# A minibinder against a DinB family protein

The surface this minibinder covered on its target, a DinB family protein from Bacteroidota, was a stretch of helix and loop rich in leucine and isoleucine, bordered by basic side chains and by loops carrying prolines and aromatic rings. The binder had 72 residues and three helices.

Target sequence: MNSKTTIINSLRNSVENFNELISNLNKEEFETNINNKWSAGQDLFHLIKLLRILNIAYLIPKPLLGLLYGINKDEQRSFELLQSKYKKALANGAKSPSIYIPKPVLFENKISLLEKHQLLNEKFIEKINKHTDAELDKFKLPHPILGKVSLRELVLFTTFHTIHHFELLKLKLNKN

Starting binder sequence: MSEESIEDAFRRAKDEIEDDDDFDDDFDEDLAEFVKALVKLFSDDDDDDFDDAVRTAQNAYSAAFSFFFSDR

Folding the sequences together gives this model.
Amino acid sequence: MNSKTTIINSLRNSVENFNELISNLNKEEFETNINNKWSAGQDLFHLIKLLRILNIAYLIPKPLLGLLYGINKDEQRSFELLQSKYKKALANGAKSPSIYIPKPVLFENKISLLEKHQLLNEKFIEKINKHTDAELDKFKLPHPILGKVSLRELVLFTTFHTIHHFELLKLKLNKN
Amino acid sequence: MSEESIEDAFRRAKDEIEDDDDFDDDFDEDLAEFVKALVKLFSDDDDDDFDDAVRTAQNAYSAAFSFFFSDR
């Protein structure tokens, strides 16, 4: 089980690494869809959308969250298990519905989007810190691929999802 | 502290997140509906059908979160 401090540090590092990769991109690298894959800009916008939802969802008072989605009765799943389940679903053809795929994202917006990604992640971390370890394990939220996950598990997901897009983007751009 | 400060926190969080000129209209509508449903659940007034308000909040969350697959 990952401590609150550990999951926060991992989450912060994942966003910092992703943003560093993006910050170094020129206009063509940022805007271009390679092989029908999302551009770097679209990846960044996609990650921002997740943080916007999470910033709201983690504000929900925990009694209400329990009424909405119940209490978590399951043992905490490891980072590796959650990652494996997510990757398996992707291999089986899971993909975003077309209406939620990011619109083209322009290089002129790169800096403001990087700042927003960082700001939203730090605000999310503030909310995680306000939760006790018991609250992170006791309450849950639905995830469209993983089903209902604990609040701790959803933080773990956010980290490996950011890392996943980081690794895919490096591969798409033929970078180290 | 009062429950009213929690509703203000939701509105503030929504405003801070939505104060972005590069918004996705469909996603922003779903997210706004989610926040609206949450505010309604905290309102003590005029909740004739609590179950319907819960269902509305759950549906709005699911709609807002449905973008959530990796690209190909």

All structures and binding effects described here were computed, and none was measured. Each step mutated the baseline, meaning the best binder up to that point.

## Step 1: D28Q and Q58F

D28Q with Q58F was predicted to weaken binding sharply, leaving no reliable pose. In the starting binder, D28 on helix 2 formed a salt bridge with target R52, while Q58 on helix 3 hydrogen-bonded to the backbone of target L68 and rested against Y69 beside it. Glutamine lacks the charge for the first interaction, and a phenyl ring cannot make that hydrogen bond, so either loss could have been responsible.

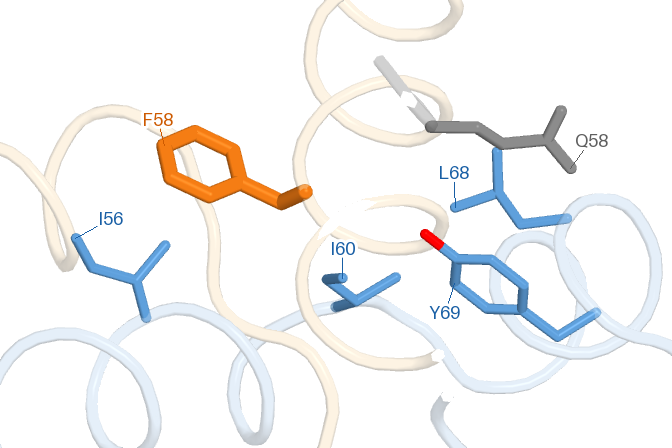
Q58F near target I56, I60, L68 and Y69, with the variant laid onto the earlier pose, the old side chain gray, the new one orange and target residues blue. Only one of the repeated predictions is pictured each time, with dashes for its possible hydrogen bonds; the description keeps to bonds found in a majority of the models.

## Step 2: E18S, D24E and L31A

With E18S, D24E and L31A, predicted affinity decreased. Binder L31 had lain across target R52, I53 and I56, whereas alanine only grazed I56. Binder D24 had touched target F45 and paired with target K49, but the longer glutamate found no lasting partner. Position 18 had none before or after. The lost packing and salt bridge probably outweighed a new contact between binder F34 and target I53.

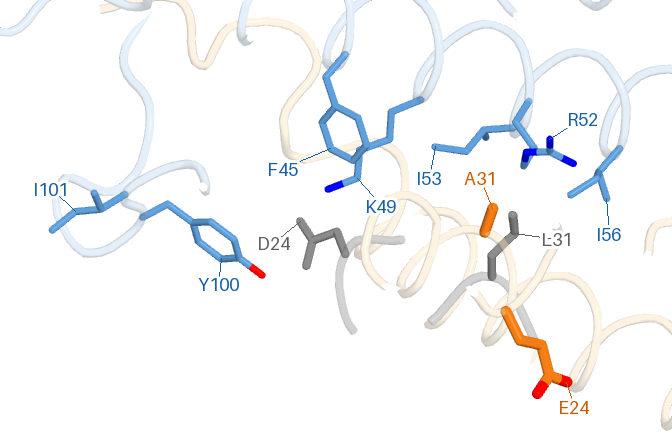
L31A and D24E with target F45, K49, R52, I53 and I56.

## Step 3: V35I and Q58A

The V35I and Q58A variant badly underperformed in silico and could not be placed with confidence. Binder V35 had sat against target I56, where an extra methyl group might have been crowded. Alanine at 58 removed the side chain that hydrogen-bonded to the target backbone. That loss was shared with step 1, casting suspicion on it without isolating it.

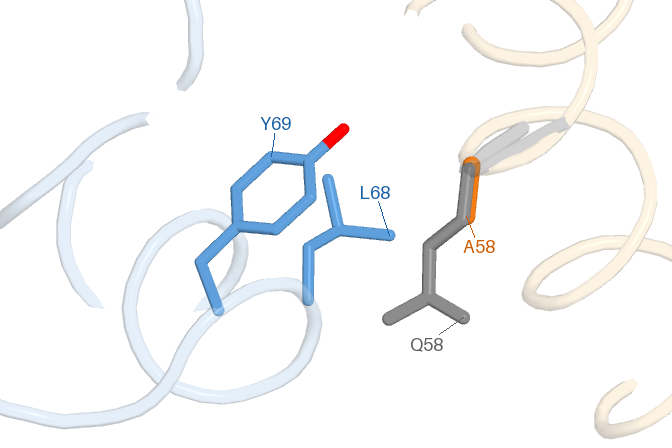
Q58A beside target L68 and Y69.

## Step 4: F67Y and F69Y

F67Y and F69Y left predicted affinity about the same and were not kept. Both binder positions lost backbone hydrogen bonds to target S96, though 67 gained one to target H46 and stayed against Y100. The ring at 69 left target A94 but still met K95, S96, P144 and I145. This region apparently had room for the added hydroxyls without rewarding them.

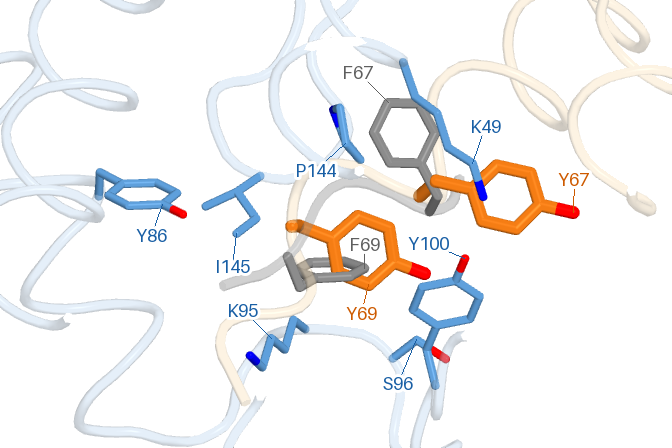
F69Y and F67Y among target K95, S96, Y100, P144 and I145.

## Step 5: D22E, F50L and Q58G

The modelled interface deteriorated severely with D22E, F50L and Q58G, and no dependable pose emerged. Binder D22 had hydrogen-bonded to target N109, while binder F50 only brushed target L67. Glycine again removed the Q58 side chain and may also have loosened helix 3, although the other mutations could have contributed.

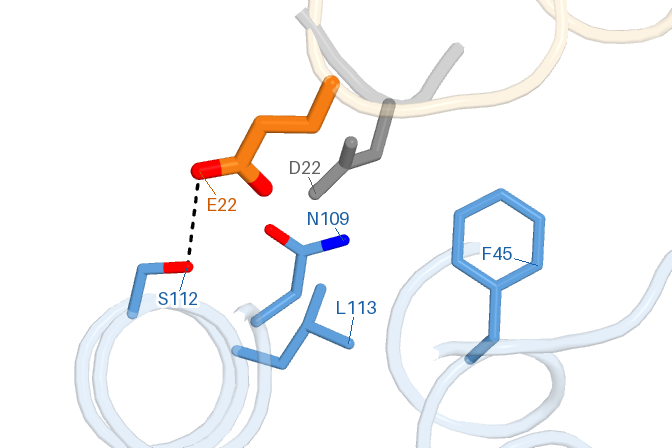
D22E near target F45, N109, S112 and L113.

## Step 6: D28R and A64Q

The binder carrying D28R and A64Q was predicted to bind far more weakly. Its placement was uncertain, so only the old contacts offered clues. Arginine at 28 would have put a positive charge opposite target R52, turning attraction into repulsion. Binder A64 had fitted against target I53, where a larger, polar glutamine may have had no room.

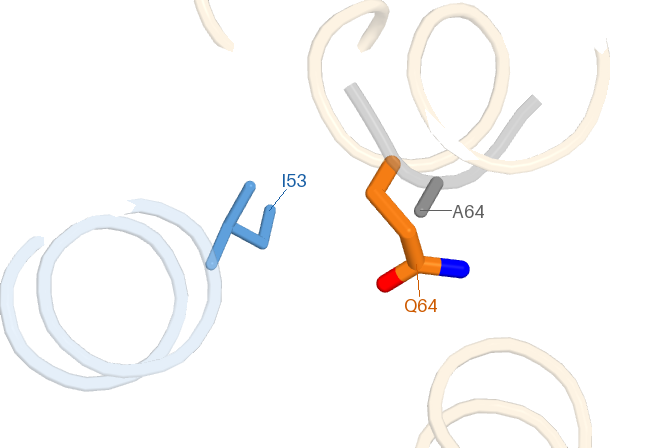
A64Q beside target I53.

## Step 7: D22P and S66A

D22P and S66A were predicted to weaken binding. Proline lost the loop's hydrogen bond to target N109, and position 66 traded a glancing contact with target P97 for one with P144. Elsewhere, binder L31 came off target R52 and binder F69 off target A94. The missing bond or a stiffer loop could have shifted how the binder sat.

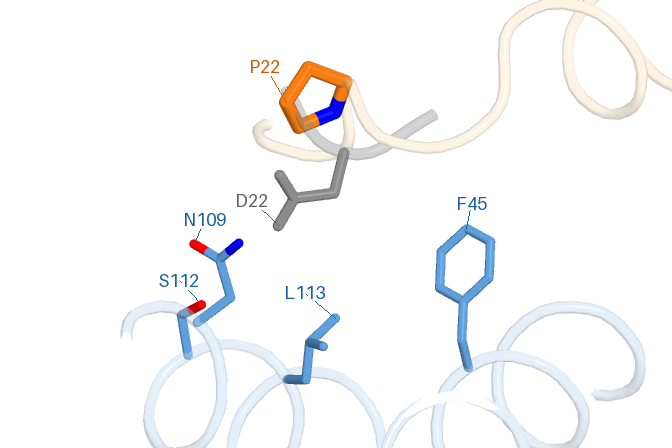
D22P with target F45, N109, S112 and L113.

## Step 8: F10L, E16K and L31H

Predicted affinity fell steeply with F10L, E16K and L31H, and the complex had no trustworthy arrangement. Each mutation had a plausible cost. Leucine offered less surface than the ring that had covered target L59, I60 and P61. Lysine reversed a charge that had paired with target K123. Histidine brought a polar ring to the greasy patch at target I53 and I56.

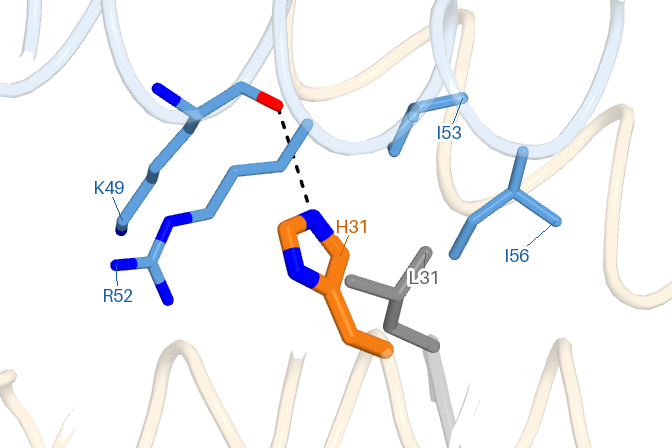
L31H near target K49, R52, I53 and I56.

## Step 9: L31M and A57E

L31M with A57E underperformed by a wide margin in silico, again without a convincing pose. Methionine kept position 31 hydrophobic but gave up leucine's branched shape. Binder A57 had only skimmed target L68, yet glutamate there would have brought a charge close to a nonpolar surface. That seemed the harsher change chemically, but the two were not separated.

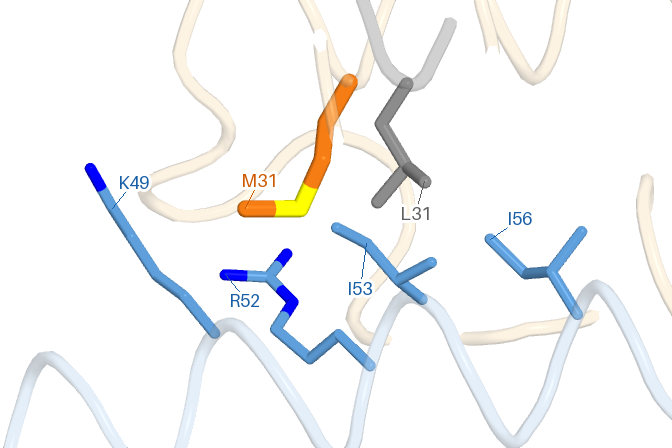
L31M with target K49, R52, I53 and I56.

## Step 10: F67E and F68V

F67E and F68V performed much like the baseline in silico, so the starting design stayed. Position 67 lost its contacts with target S96 and Y100 and scarcely reached K49. Binder V68, however, kept target L50, added K49 and made a backbone hydrogen bond to H46. Binder F69 left target A94 and gained H143, F157 and H161. Gains and losses may have cancelled.

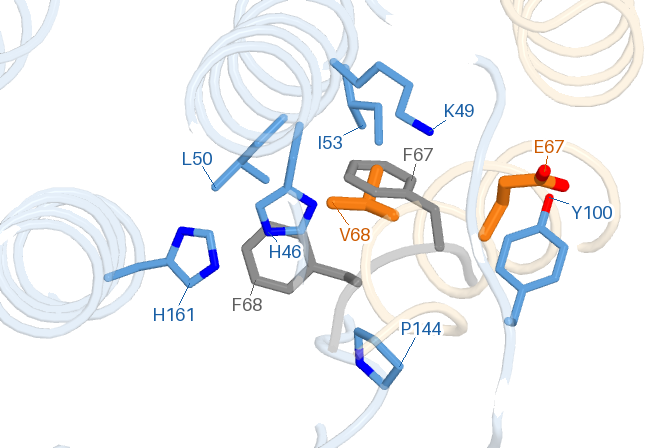
F68V and F67E among target H46, K49, L50, Y100 and H161.

## Step 11: F65P and F67H

With F65P and F67H, the modelled interface deteriorated drastically and no credible pose remained. Binder F65 had bridged target L50 and I53 on a helix and H143 and P144 on a loop. Proline removed that ring and probably distorted helix 3, since it cannot donate a backbone hydrogen bond. Position 67 had already changed without net harm, making F65P the likelier cause.

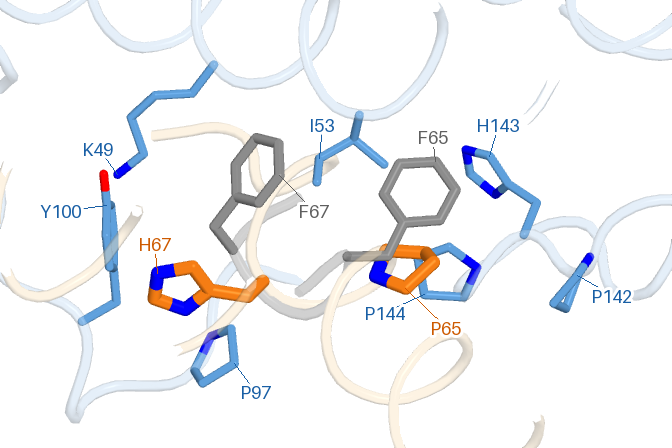
F65P and F67H near target I53, Y100, H143 and P144.

## Step 12: F42V, F68V and R72H

F42V, F68V and R72H were predicted to strengthen binding greatly, and all were carried into a new baseline. Binder R72 had sat near the like charge of target K95, whereas the mostly neutral histidine made a backbone hydrogen bond to target K37. Binder V42 kept target P61 but lost L64, and position 68 went from packing against target L50 to grazing S96.

Binder I6 gained target L59, binder F27 lost target R52, and binder F69 exchanged target A94 and K95 for H161. These contacts did not readily explain so large a gain. Relief of repulsion or crowding was plausible, but no single mutation could be credited, and F68V had brought no net benefit alongside F67E.

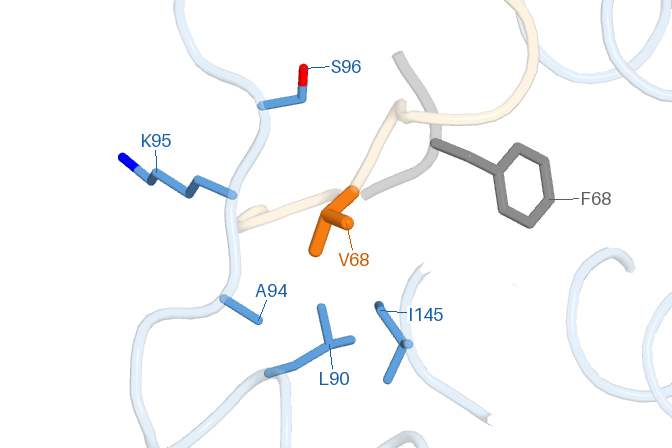
F68V near target L90, A94, K95, S96 and I145, with the old binder laid onto the new pose.

## Step 13: F69M and S70K

Predicted affinity increased with F69M and S70K, and both joined the baseline. In this comparison, binder F69 had rested on target H46 and H161, while methionine settled among target Y86, P144, I145 and F157. A flexible nonpolar chain may have fitted that hydrophobic cluster better than a rigid ring. Position 70 went from having no stable partner to brushing target W38, so methionine seemed the likelier contributor, though it was not tested alone.

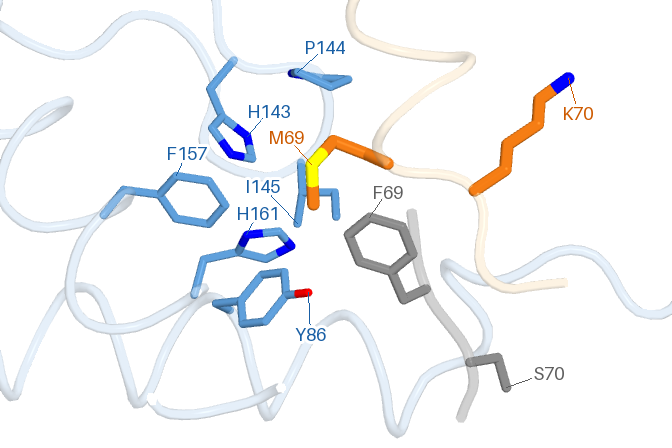
F69M and S70K with target Y86, P144, I145, F157 and H161, the old binder superimposed on the new pose.

## Step 14: A13E and A57V

A13E and A57V made no appreciable difference to predicted binding and were dropped. Binder position 13, previously free, formed salt bridges with target K123 and K127 and touched L59. Position 57 went from grazing target Y69 to packing against L68. Binder K14 and E16 also engaged target R52 and K123, respectively. However, binder I6, D20 and V42 lost their respective contacts with target L59, K116 and P61, which may have offset the additions.

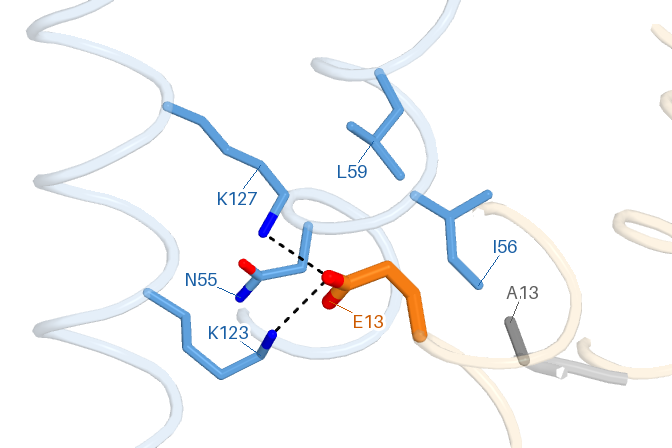
A13E near target L59, K123 and K127.

## Step 15: I6T, F27L and Y61F

The I6T, F27L and Y61F variant was predicted to bind more weakly. The smaller side chains at 6 and 27 lost target L59 and I53, respectively. Binder F61 retained the ring's packing and added target A57, but without a hydroxyl it lost the hydrogen bond to the backbone of target P142. Binder V54 and F65 also slipped off target L68 and I53. Together these losses presumably outweighed gains elsewhere, including a salt bridge from binder E16 to target K123.

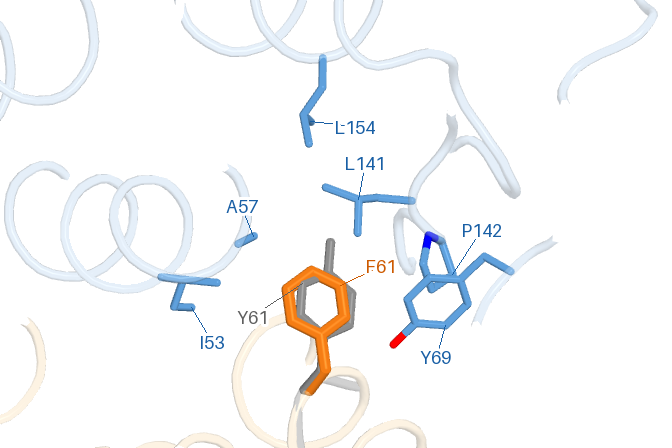
Y61F among target I53, A57, L141 and P142.

## Step 16: D24E and L38N

The modelled interface deteriorated with D24E and L38N. Binder D24 had by now only skirted target F45 and K49, and glutamate found a salt bridge with target K103. Asparagine at 38 still touched target I60, as leucine had, and binder A9 and F34 gained packing. Pressing a polar amide against isoleucine may have cost more than these additions returned, though D24E, also present in step 2, could have shared the blame.

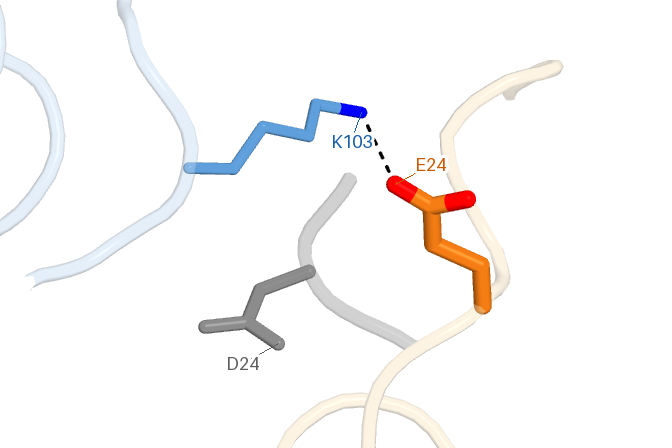
D24E beside target K103, with the old binder laid onto the new pose.

## Step 17: R55K and D71G

R55K and D71G left predicted affinity essentially unchanged and were not retained. Neither side chain at 55 made lasting contact with the target. Binder D71 had leaned on target K95, whereas glycine only grazed it and W38, and binder F67 gained contact with target Y100. Neither replaced side chain appeared essential.

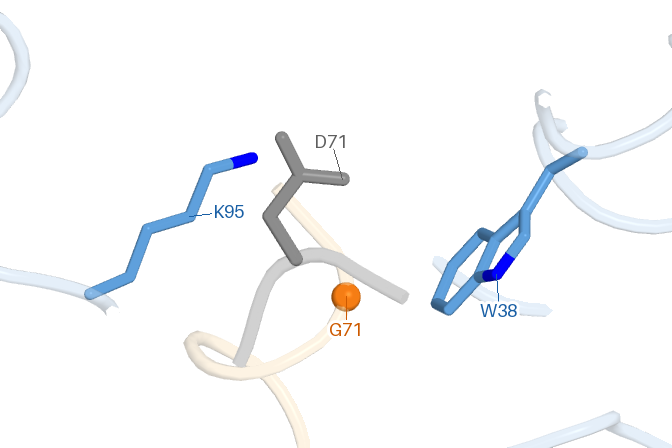
D71G near target W38 and K95.

## The design carrying F42V, F68V, F69M, S70K and R72H

The best design combined the mutations of steps 12 and 13. It was predicted to bind far more tightly than the starting binder, with a confidently modelled interface. In its model, binder V68 lay against target K49, L50 and I53 and made a backbone hydrogen bond to H46, while binder H72 rested on target W38 and Y100. Both placements differed from step 12, so the detailed geometry at this end deserved caution.

Final binder sequence: MSEESIEDAFRRAKDEIEDDDDFDDDFDEDLAEFVKALVKLVSDDDDDDFDDAVRTAQNAYSAAFSFVMKDH

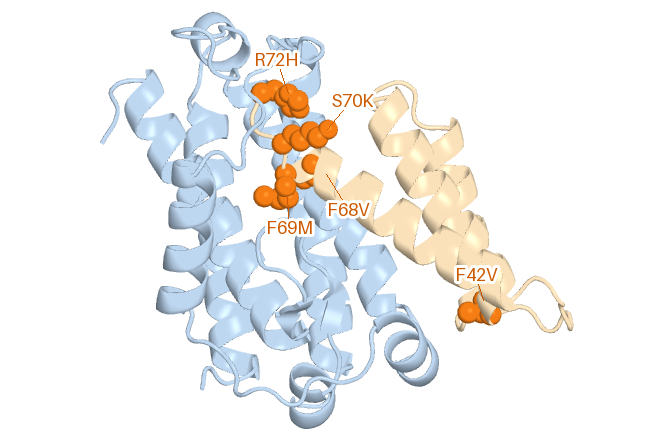
The final complex, with the target pale blue, the binder pale orange and side chains that differ from the start as orange spheres.

## What this target wants from a binder

The predictions favored broad nonpolar coverage of the target from L50 to L68, supplied by binder I6 and F10 on helix 1, F27, L31, F34, V35 and L38 on helix 2, and V54, Y61, a small A64 and F65 on helix 3. Around that core, they favored keeping binder Q58 and Y61 as hydrogen-bond donors to the target backbone, and an acid at 28 opposite target R52. Near the binder's C-terminus, the preferred combination was valine at 68, flexible methionine at 69, lysine at 70 and histidine in place of arginine at 72, together with valine at 42 on helix 2.

Designs fared worse in silico when they replaced L31 or Q58, removed the charge at 28, put polar side chains at 38, 57 or 64, or introduced proline at 22 or 65. Extra salt bridges at the rim did not ensure a gain. Because mutations always came in groups, each of these preferences remained an inference.